# Substitutions in a minibinder against a Streptomyces discoidin domain

The surface covered by the binder comprised a loop and neighbouring strands of a discoidin domain-containing protein from an unclassified Streptomyces. It presented an isoleucine and small side chains, bordered by arginines and a histidine near the C-terminal tail. All structures and outcomes described here are unverified predictions from a structural model, not measurements.

Target sequence: MDGDPDTAWTSPEPSKGTLTLDLGREQAVDRIRLAEDIRHGQQVESAVVEARTAEGWQHVATVGTIGASRILALPAVVTARQWRLRIVASRQAASIAGFELHRSRV

Starting sequence of the 73-residue minibinder: MLRYIRIVLDPKISDRDRRNIVNLFKGNEFKLLKFDKKRMILYFVTDVPMTQEDGEMLMEAYPGKYKSVKFLN

A model of the two together, with the target as the first chain:
Amino acid sequence: MDGDPDTAWTSPEPSKGTLTLDLGREQAVDRIRLAEDIRHGQQVESAVVEARTAEGWQHVATVGTIGASRILALPAVVTARQWRLRIVASRQAASIAGFELHRSRV
Amino acid sequence: MLRYIRIVLDPKISDRDRRNIVNLFKGNEFKLLKFDKKRMILYFVTDVPMTQEDGEMLMEAYPGKYKSVKFLN
């Protein structure tokens, strides 16, 4: 059994779409793992991760390609409850199999 | 600071799986330093501040295809 109960999310349009997560509480994050469902090939060419603050959505990271697994190491800890992945460019509709938020130990 | 990682592969790994692992690491901003074909070891370098946990998470895509993953510094 795969260990990921969240099925892949597919963007509604080939070159854009937004996947939003609500973690249920504020989380301190310095690592983000992204994954495409590679059964459909590697599609994403550019995406942005954003976190929700009191003042709106804050840019956290820009990523080019994702592929089977991509880990983003943030330069500083970002604390937020709501997060989103916004697909900026993709060859075809993006299929995201993983969007995970982590705190590393230093 | 540069981080160096060693991946000891399963000696029975296919050429396809080995190339896919190399591409996975290149996609995470690692550069291949050396493939020791006799010992089946890949060496990479990155300037991203990756942790041991990060290396282990990347290799979760290839269960049974490697013996170890270890940052050397």
């Amino acid at each position: 059994m795969d260990g990921d109960p969240d099925t892949a999310w597919t963007s509604p349009e080939p070159s854009k779409g937004t996947l939003t997560l609500d973690l249920g509480r504020e989380q301190a994050v310095d690592r983000i793992r992204l994954a495409e469902d590679i059964r459909h090939g590697q599609q994403v060419e550019s995406a942005v991760v954003e976190a929700r603050t009191a003042e709106g959505w804050q840019h956290v990271a820009t990523v080019g390609t994702i592929g089977a697994s991509r880990i983003l190491a943030l330069p500083a800890v970002v604390t937020a409850r709501q997060w989103r992945l916004r697909i900026v460019a993709s060859r075809q509709a993006a299929s995201i199999a993983g969007f995970e938020l982590h705190r590393s130990r230093v | 600071m540069l981080r160096y990682i060693r991946i000891v592969l399963d000696p029975k790994i296919s050429d396809r799986d080995r190339r896919n692992i190399v591409n996975l690491f290149k996609g995470n901003e690692f550069k291949l330093l050396k493939f020791d074909k006799k010992r089946m070891i890949l060496y990479f370098v990155t300037d991203v501040p990756m942790t041991q946990e990060d290396g282990e998470m990347l290799m979760e895509a290839y269960p049974g295809k490697y013996k170890s993953v270890k940052f050397l510094n």

In the binder's first helix, Leu24 rested against target Ser69, the Gly27 backbone hydrogen-bonded to target Arg70, and Asn28 lay along Arg70 while hydrogen-bonding to the backbone of target Ser69 and Ile71. Binder Glu29 formed a salt bridge with Arg70. In a later binder loop, Pro49 touched target Ala73 and made a backbone hydrogen bond to target Arg31, and Met50 met Ile71. From the second helix, Asp54, Met57 and Leu58 also surrounded Ile71. Asp54 additionally formed a salt bridge with Arg31, Met57 reached target Arg33 and His102, and Leu58 reached Ser69.

Each mutant was made from, and compared with, the best binder so far, termed the working design.

## p.Leu24Met

With p.Leu24Met, predicted binding came out about equal to that of the starting design. Methionine lay against target Ser69 as leucine had, although binder Met57 lost contact with target Arg33. A flexible hydrophobic side chain of similar volume apparently served equally well. Leucine was retained.

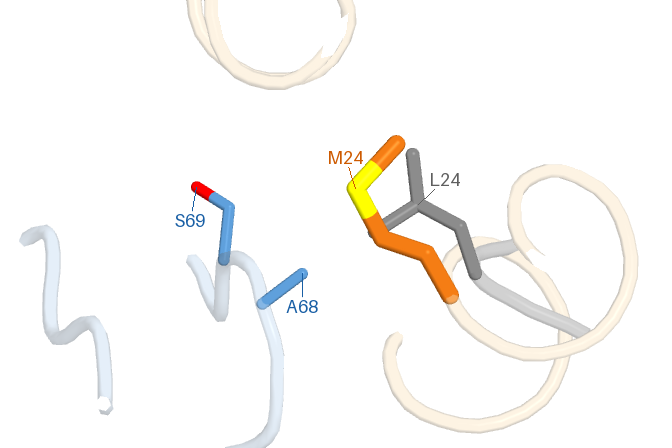
p.Leu24Met beside target Ala68 and Ser69, with the old side chain in gray, the new one in orange and target residues in blue. Throughout, dashed lines are the polar contacts of just the one model drawn; only those that persist from model to model count as bonds in the text.

## p.Thr51Ile

The p.Thr51Ile mutant was predicted to be the stronger binder. Threonine, in the loop before the second helix, had only grazed target Arg31 and Ser104, whereas isoleucine settled against Arg31. The methylene groups of an arginine offer a nonpolar surface, which the larger, hydrophobic side chain probably covered better. This mutant became the working design.

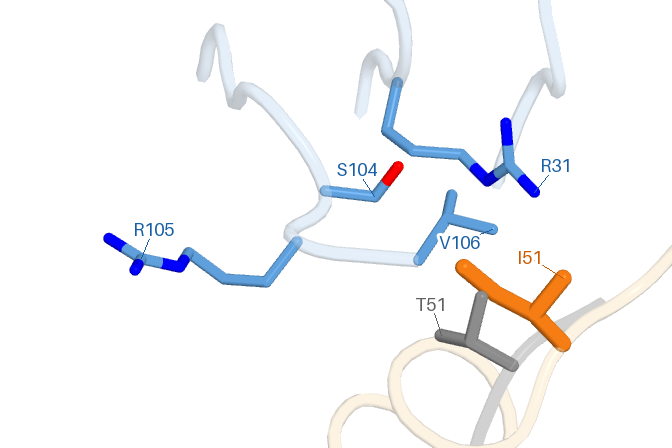
p.Thr51Ile with target Arg31, Ser104, Arg105 and Val106.

## p.Leu58Lys

In the model, p.Leu58Lys seemed to hurt binding severely. Leucine had been in contact with target Ile71, and with lysine the binder could not be placed reliably. A charge beside a hydrophobic residue, on a surface already rich in arginine, was probably unfavourable. The substitution was discarded.

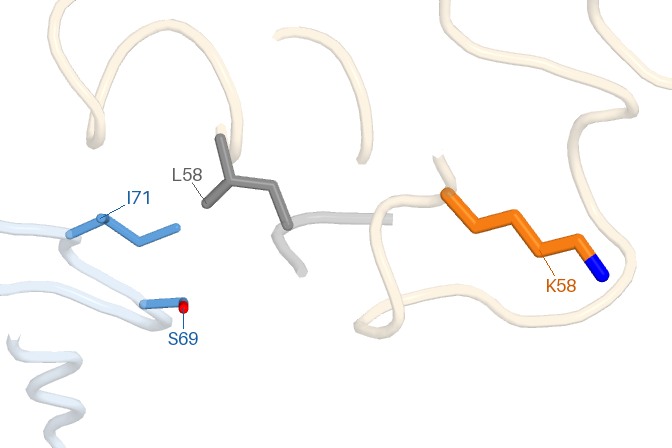
p.Leu58Lys, overlaid on the earlier design's pose, with target Ser69 and Ile71.

## p.Met50Tyr, p.Ile51Thr, p.Glu53His and p.Met57Leu

Predicted binding worsened greatly when p.Met50Tyr, p.Ile51Thr, p.Glu53His and p.Met57Leu were combined, and no dependable complex emerged. In the working design, Met50 had brushed target Ile71, Ile51 had covered target Arg31, Glu53 had hydrogen-bonded to the backbone of target Arg105, and Met57 had spanned target Arg33, Ile71 and His102. The return to Thr51 undid the earlier gain, but the collapse could not be assigned to any one substitution. None was kept.

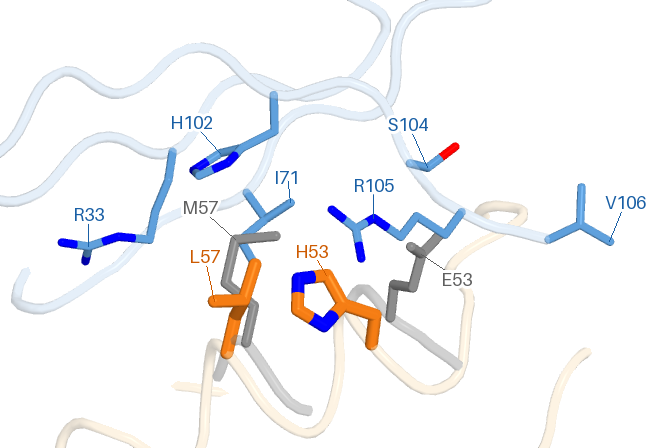
p.Met57Leu and p.Glu53His with target Arg33, Ile71, His102, Ser104, Arg105 and Val106.

## p.Leu58Asn

For p.Leu58Asn, computed binding was far lower, and the binder's position became uncertain. Asparagine resembles leucine in shape but is polar, and it carries no charge. Together with the lysine result, this suggested that the loss of hydrophobic contact with target Ile71 was damaging in itself. Leu58 stayed.

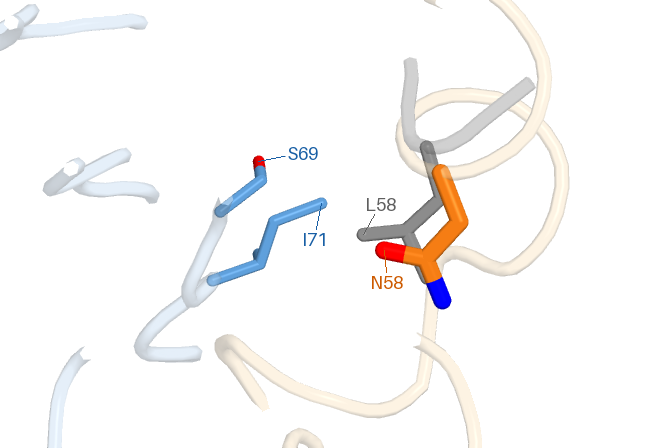
p.Leu58Asn, superposed on the earlier design's pose, with target Ser69 and Ile71.

## p.Asp54Ile

With p.Asp54Ile, predicted binding came out much weaker than for the working design. Aspartate had lain against target Arg31 and Ile71 and formed a salt bridge with the arginine; the mutant had no credible binding arrangement. Although isoleucine had suited Arg31 from binder position 51, position 54 appeared to need the carboxylate, or at least a less bulky side chain. Aspartate was kept.

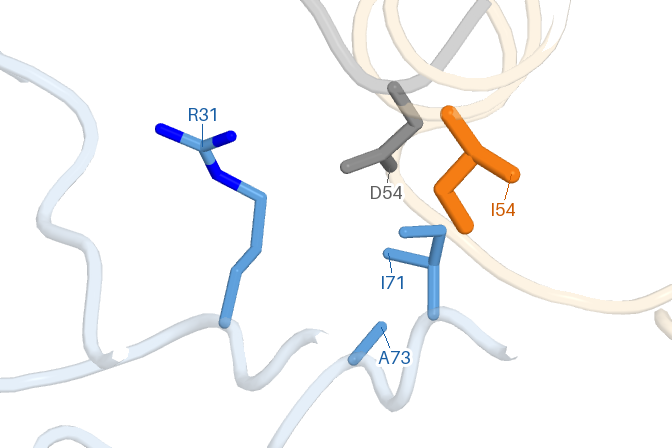
p.Asp54Ile with target Arg31, Ile71 and Ala73.

## p.Glu53Ser

The p.Glu53Ser mutant was modelled as neither stronger nor weaker than the working design. The hydrogen bond from glutamate to the backbone of target Arg105 gave way to a faint contact with target Ser104, and binder Ile51 lost its hold on target Arg31. The bond to the tail therefore seemed dispensable, though the contacts did not explain why the change at Ile51 cost nothing. Glu53 remained.

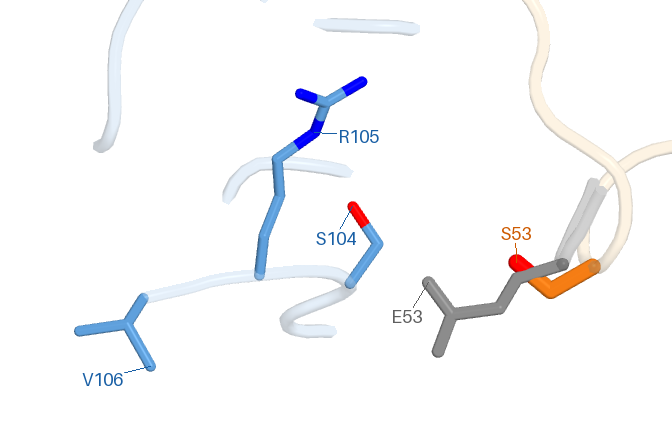
p.Glu53Ser with target Ser104, Arg105 and Val106.

## p.Asn28Gln and p.Met57Gln

Together, p.Asn28Gln and p.Met57Gln seemed to hurt predicted binding badly, leaving the docking unresolved. Glutamine would extend the amide with which Asn28 had bonded to the backbone of target Ser69 and Ile71. At position 57, it would put a polar group where methionine had met target Arg33, Ile71 and His102. Either could have been responsible, and both were dropped.

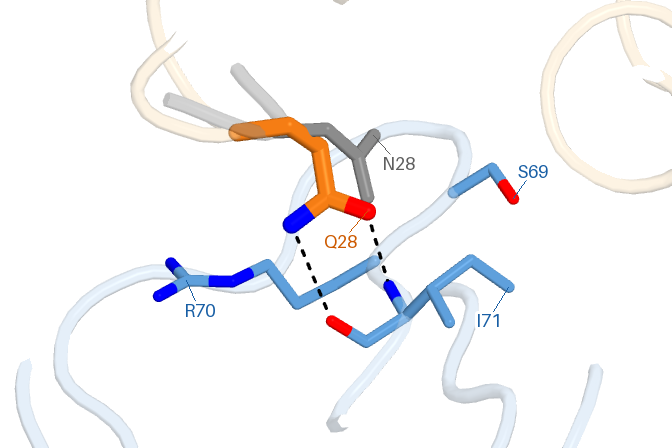
p.Asn28Gln with target Ser69, Arg70 and Ile71.

## p.Ile21Val and p.Glu56Asp

Predicted binding improved with p.Ile21Val and p.Glu56Asp. These substitutions shortened a side chain in each helix, and neither position touched the target consistently before or after. Binder Leu58, however, gained contact with target Ser69. A small adjustment of the helices may have been responsible, although the two contributions could not be separated. Both were carried forward.

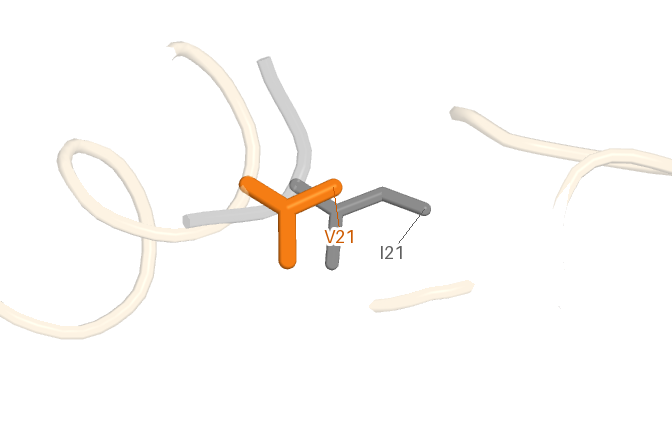
p.Ile21Val, with no target residue near enough to be drawn.

## p.Ile7Val, p.Gly55Leu, p.Tyr66Ile and p.Phe71Leu

For the mutant combining p.Ile7Val, p.Gly55Leu, p.Tyr66Ile and p.Phe71Leu, computed binding was higher. These binder positions lay in the first strand, second helix, a loop and fourth strand, respectively, and none made lasting contact with the target in either form. Elsewhere, binder Ile51 gained contact with target Val106, Met57 with target Arg33, and Tyr62 with target Ala68. Repacking of the binder or a steadier helix without glycine might account for this, but no substitution was isolated. All four entered the working design.

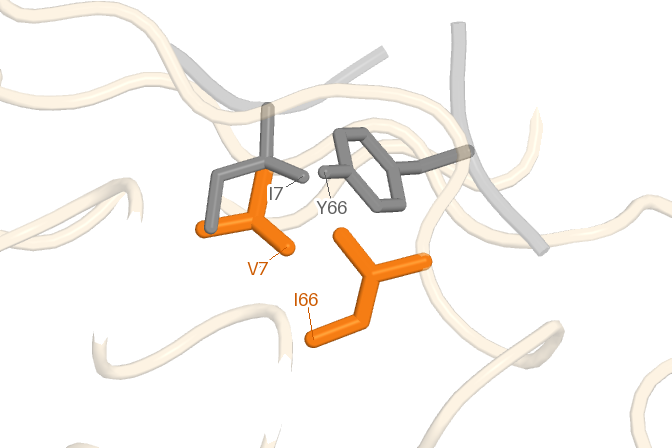
p.Ile7Val and p.Tyr66Ile, with no target residue close enough to appear.

## p.Asn28Phe and p.Ala61Val

With p.Asn28Phe and p.Ala61Val, predicted binding came out far weaker, and no trustworthy pose was found. A phenyl ring cannot reproduce the hydrogen bonds from Asn28 to the backbone of target Ser69 and Ile71. Valine also added bulk in the second helix, where Ala61 had just reached Ser69. Lost bonding and crowding were both plausible causes, and the pair was rejected.

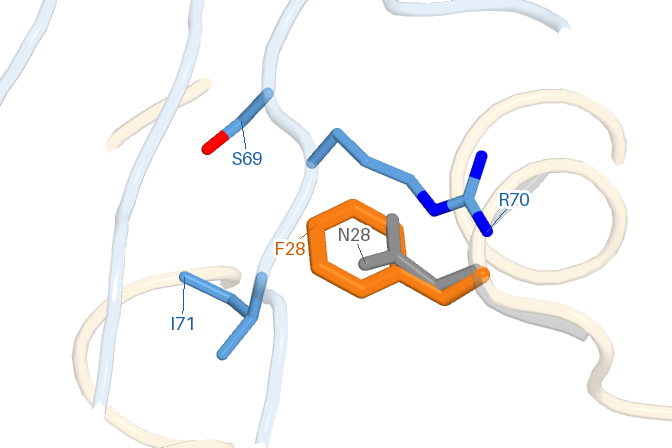
p.Asn28Phe, laid over the earlier design's pose, with target Ser69, Arg70 and Ile71.

## p.Leu58Ala

The p.Leu58Ala mutant was predicted to be much the weaker binder. Leucine had engaged target Ser69 and Ile71, whereas alanine only skimmed Ile71. Being nonpolar was apparently insufficient here: the side chain also had to fill the space. The working design was unchanged.

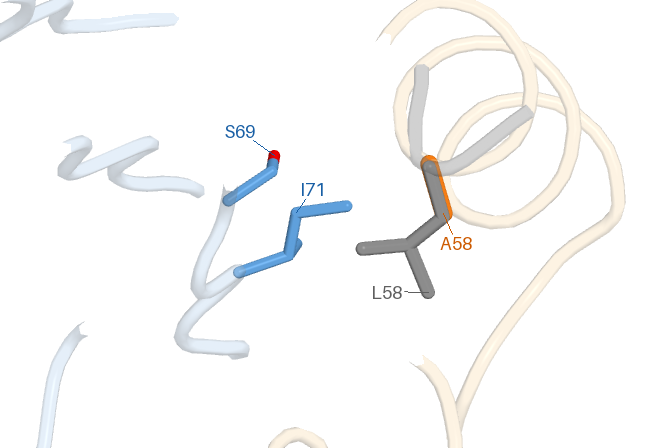
p.Leu58Ala with target Ser69 and Ile71.

## p.Val48Ile

The substitution p.Val48Ile seemed not to matter for predicted binding. Both side chains made only glancing contact with target Ala73 from a binder loop, so the added carbon probably buried little further surface. Valine was left in place.

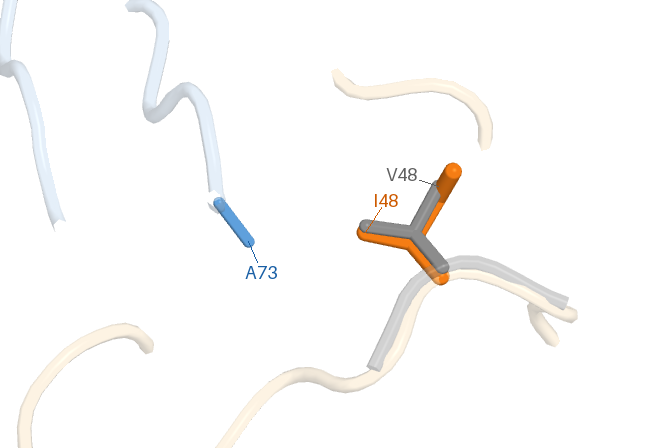
p.Val48Ile beside target Ala73.

## p.Glu29Asp and p.Leu58Met

Modelled binding worsened sharply with p.Glu29Asp and p.Leu58Met. The shorter acid preserved the salt bridge to target Arg70, while methionine kept leucine's contact with target Ile71 but lost that with Ser69. The earlier sensitivity of position 58 made methionine the likelier cause, although altered salt-bridge geometry could not be excluded. Neither substitution was adopted.

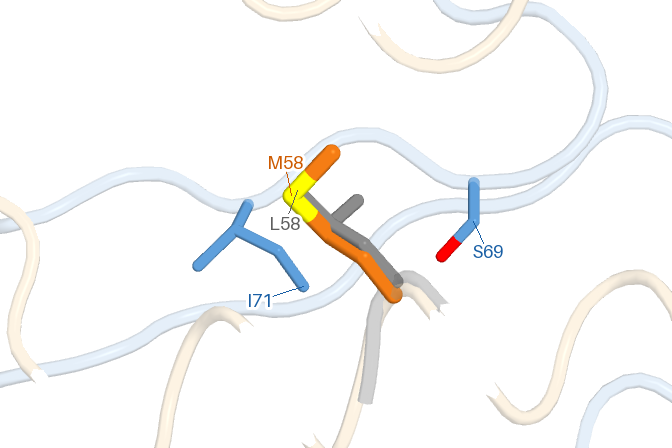
p.Leu58Met with target Ser69 and Ile71.

## p.Leu24Phe

For p.Leu24Phe, predicted binding was much lower. The ring still met target Ser69, and binder Glu29 gained packing against target Arg70. However, binder Met57 parted from target Arg33, and binder Tyr62 from target Ala68. A rigid ring may have displaced the binder in a way that the flexible methionine had not. Leu24 was retained.

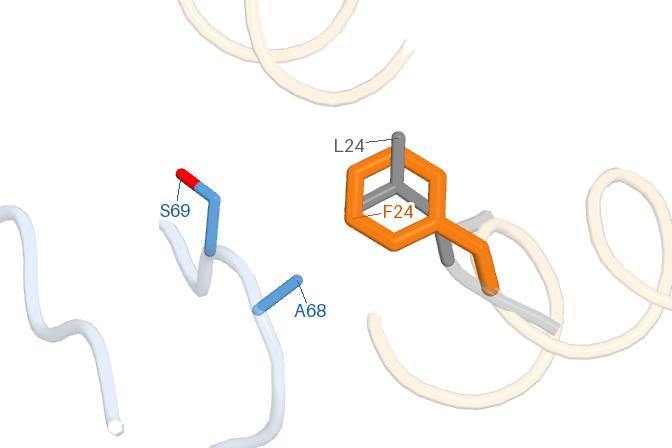
p.Leu24Phe with target Ala68 and Ser69.

## p.Pro49Gly, p.Ile51Asn, p.Glu53Arg and p.Lys70Glu

With p.Pro49Gly, p.Ile51Asn, p.Glu53Arg and p.Lys70Glu, computed binding came out far weaker. Gly49 kept the backbone hydrogen bond to target Arg31 but lost proline's contact with target Ala73. Where Ile51 had covered target Arg31 and Val106, asparagine merely brushed Arg31 and Ser104. Arg53 exchanged glutamate's contacts with target Arg105 for hydrogen bonds to target His102 and the Arg103 backbone. Binder position 70 stayed away from the interface.

The new bonds may have been outweighed by lost nonpolar contact, a looser loop or added positive charge near the target's arginines. These effects could not be disentangled, and the mutant was set aside.

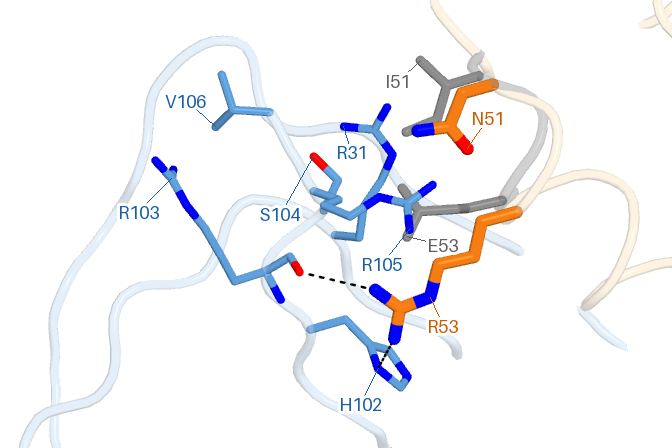
p.Glu53Arg and p.Ile51Asn with target Arg31, His102, Arg103, Ser104, Arg105 and Val106.

## p.Leu24Val

The p.Leu24Val mutant was modelled as a far weaker binder than the working design. Leucine's firm contact with target Ser69 dwindled to light contact with Ala68 and Ser69, and binder Tyr62 again left Ala68. Valine was probably too short, and it is also less suited to a helix. With the methionine and phenylalanine results, this suggested a narrow tolerance of size, and leucine was kept.

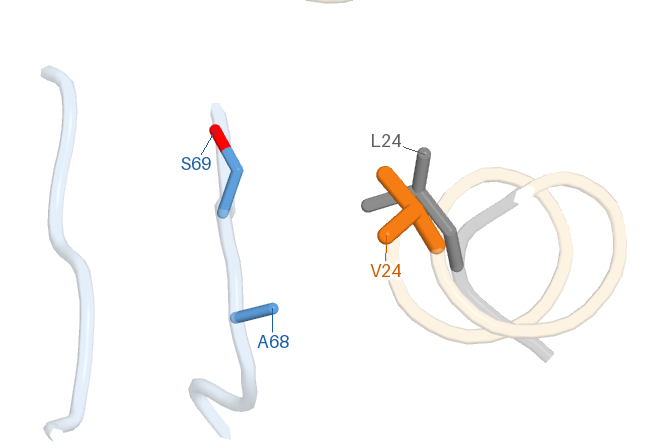
p.Leu24Val with target Ala68 and Ser69.

## p.Phe44Leu

In the prediction, p.Phe44Leu seemed to help binding. Neither residue at this position in the binder's third strand made persistent contact with the target, so the contacts did not explain the gain. An effect on the binder's own packing was possible. The mutant became the working design.

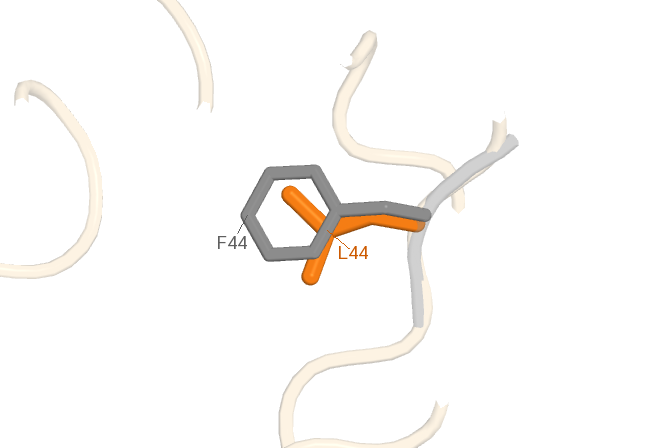
p.Phe44Leu, with no target residue within drawing distance.

## p.Asn28Glu

Predicted binding worsened greatly with p.Asn28Glu, and the binder had no well-defined placement. An acid might have seemed suited to the adjacent target Arg70, but glutamate is longer than asparagine and lacks its hydrogen-bond donor. As with glutamine and phenylalanine, the fit to the backbone of target Ser69 and Ile71 was probably lost, and here no second substitution could share the blame. Asn28 was retained.

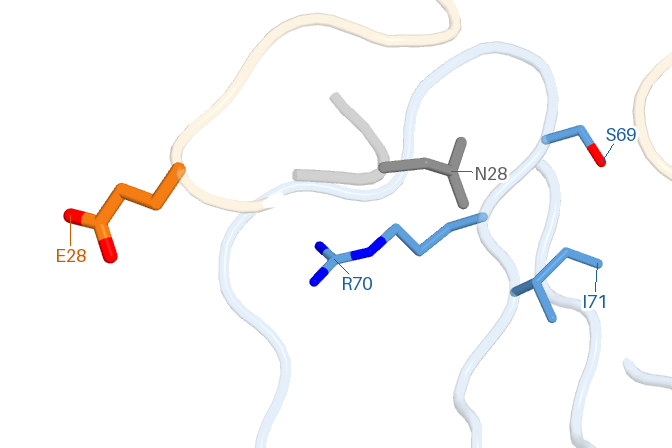
p.Asn28Glu, placed on the earlier design's pose, with target Ser69, Arg70 and Ile71.

## The resulting design and the target's preferences

The best design overall carried p.Ile7Val, p.Ile21Val, p.Phe44Leu, p.Thr51Ile, p.Gly55Leu, p.Glu56Asp, p.Tyr66Ile and p.Phe71Leu. It was predicted to bind far better than the starting design, and its interface was modelled with confidence.

Final sequence: MLRYIRVVLDPKISDRDRRNVVNLFKGNEFKLLKFDKKRMILYLVTDVPMIQEDLDMLMEAYPGKIKSVKLLN

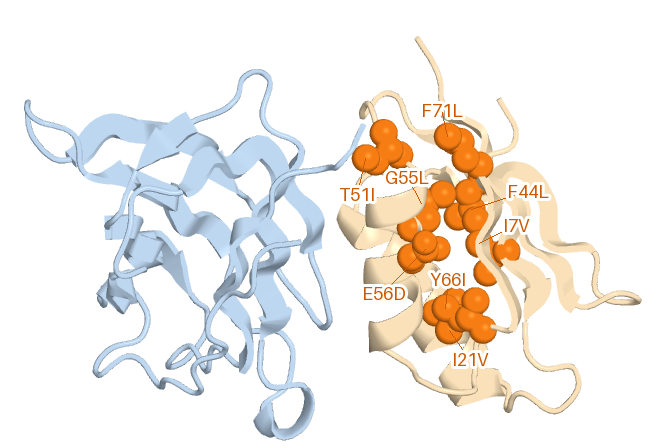
The whole final complex, with the target in pale blue, the binder in pale orange and side chains that differ from the start as orange spheres.

The predictions favoured an interface centred on target Ser69, Arg70 and Ile71. At binder position 28, they favoured asparagine, whose short amide bonded to the target backbone. Around it they favoured medium-sized hydrophobic side chains: leucine at 58, and leucine or methionine at 24. Target Arg31 was best served by both a charged partner, binder Asp54, and a nonpolar one, binder Ile51. Binder Glu29 paired with Arg70 and Met57 spanned Arg33, Ile71 and His102, although neither was varied alone.

Peripheral binder positions 48 and 53 tolerated isoleucine and serine, respectively. Most retained substitutions lay away from the interface, suggesting that the supporting fold also mattered. The predictions argued against polar, charged or very small residues at binder position 58, an aromatic or shortened side chain at 24, a branched hydrophobic residue in place of Asp54, and longer or bulkier replacements for Asn28.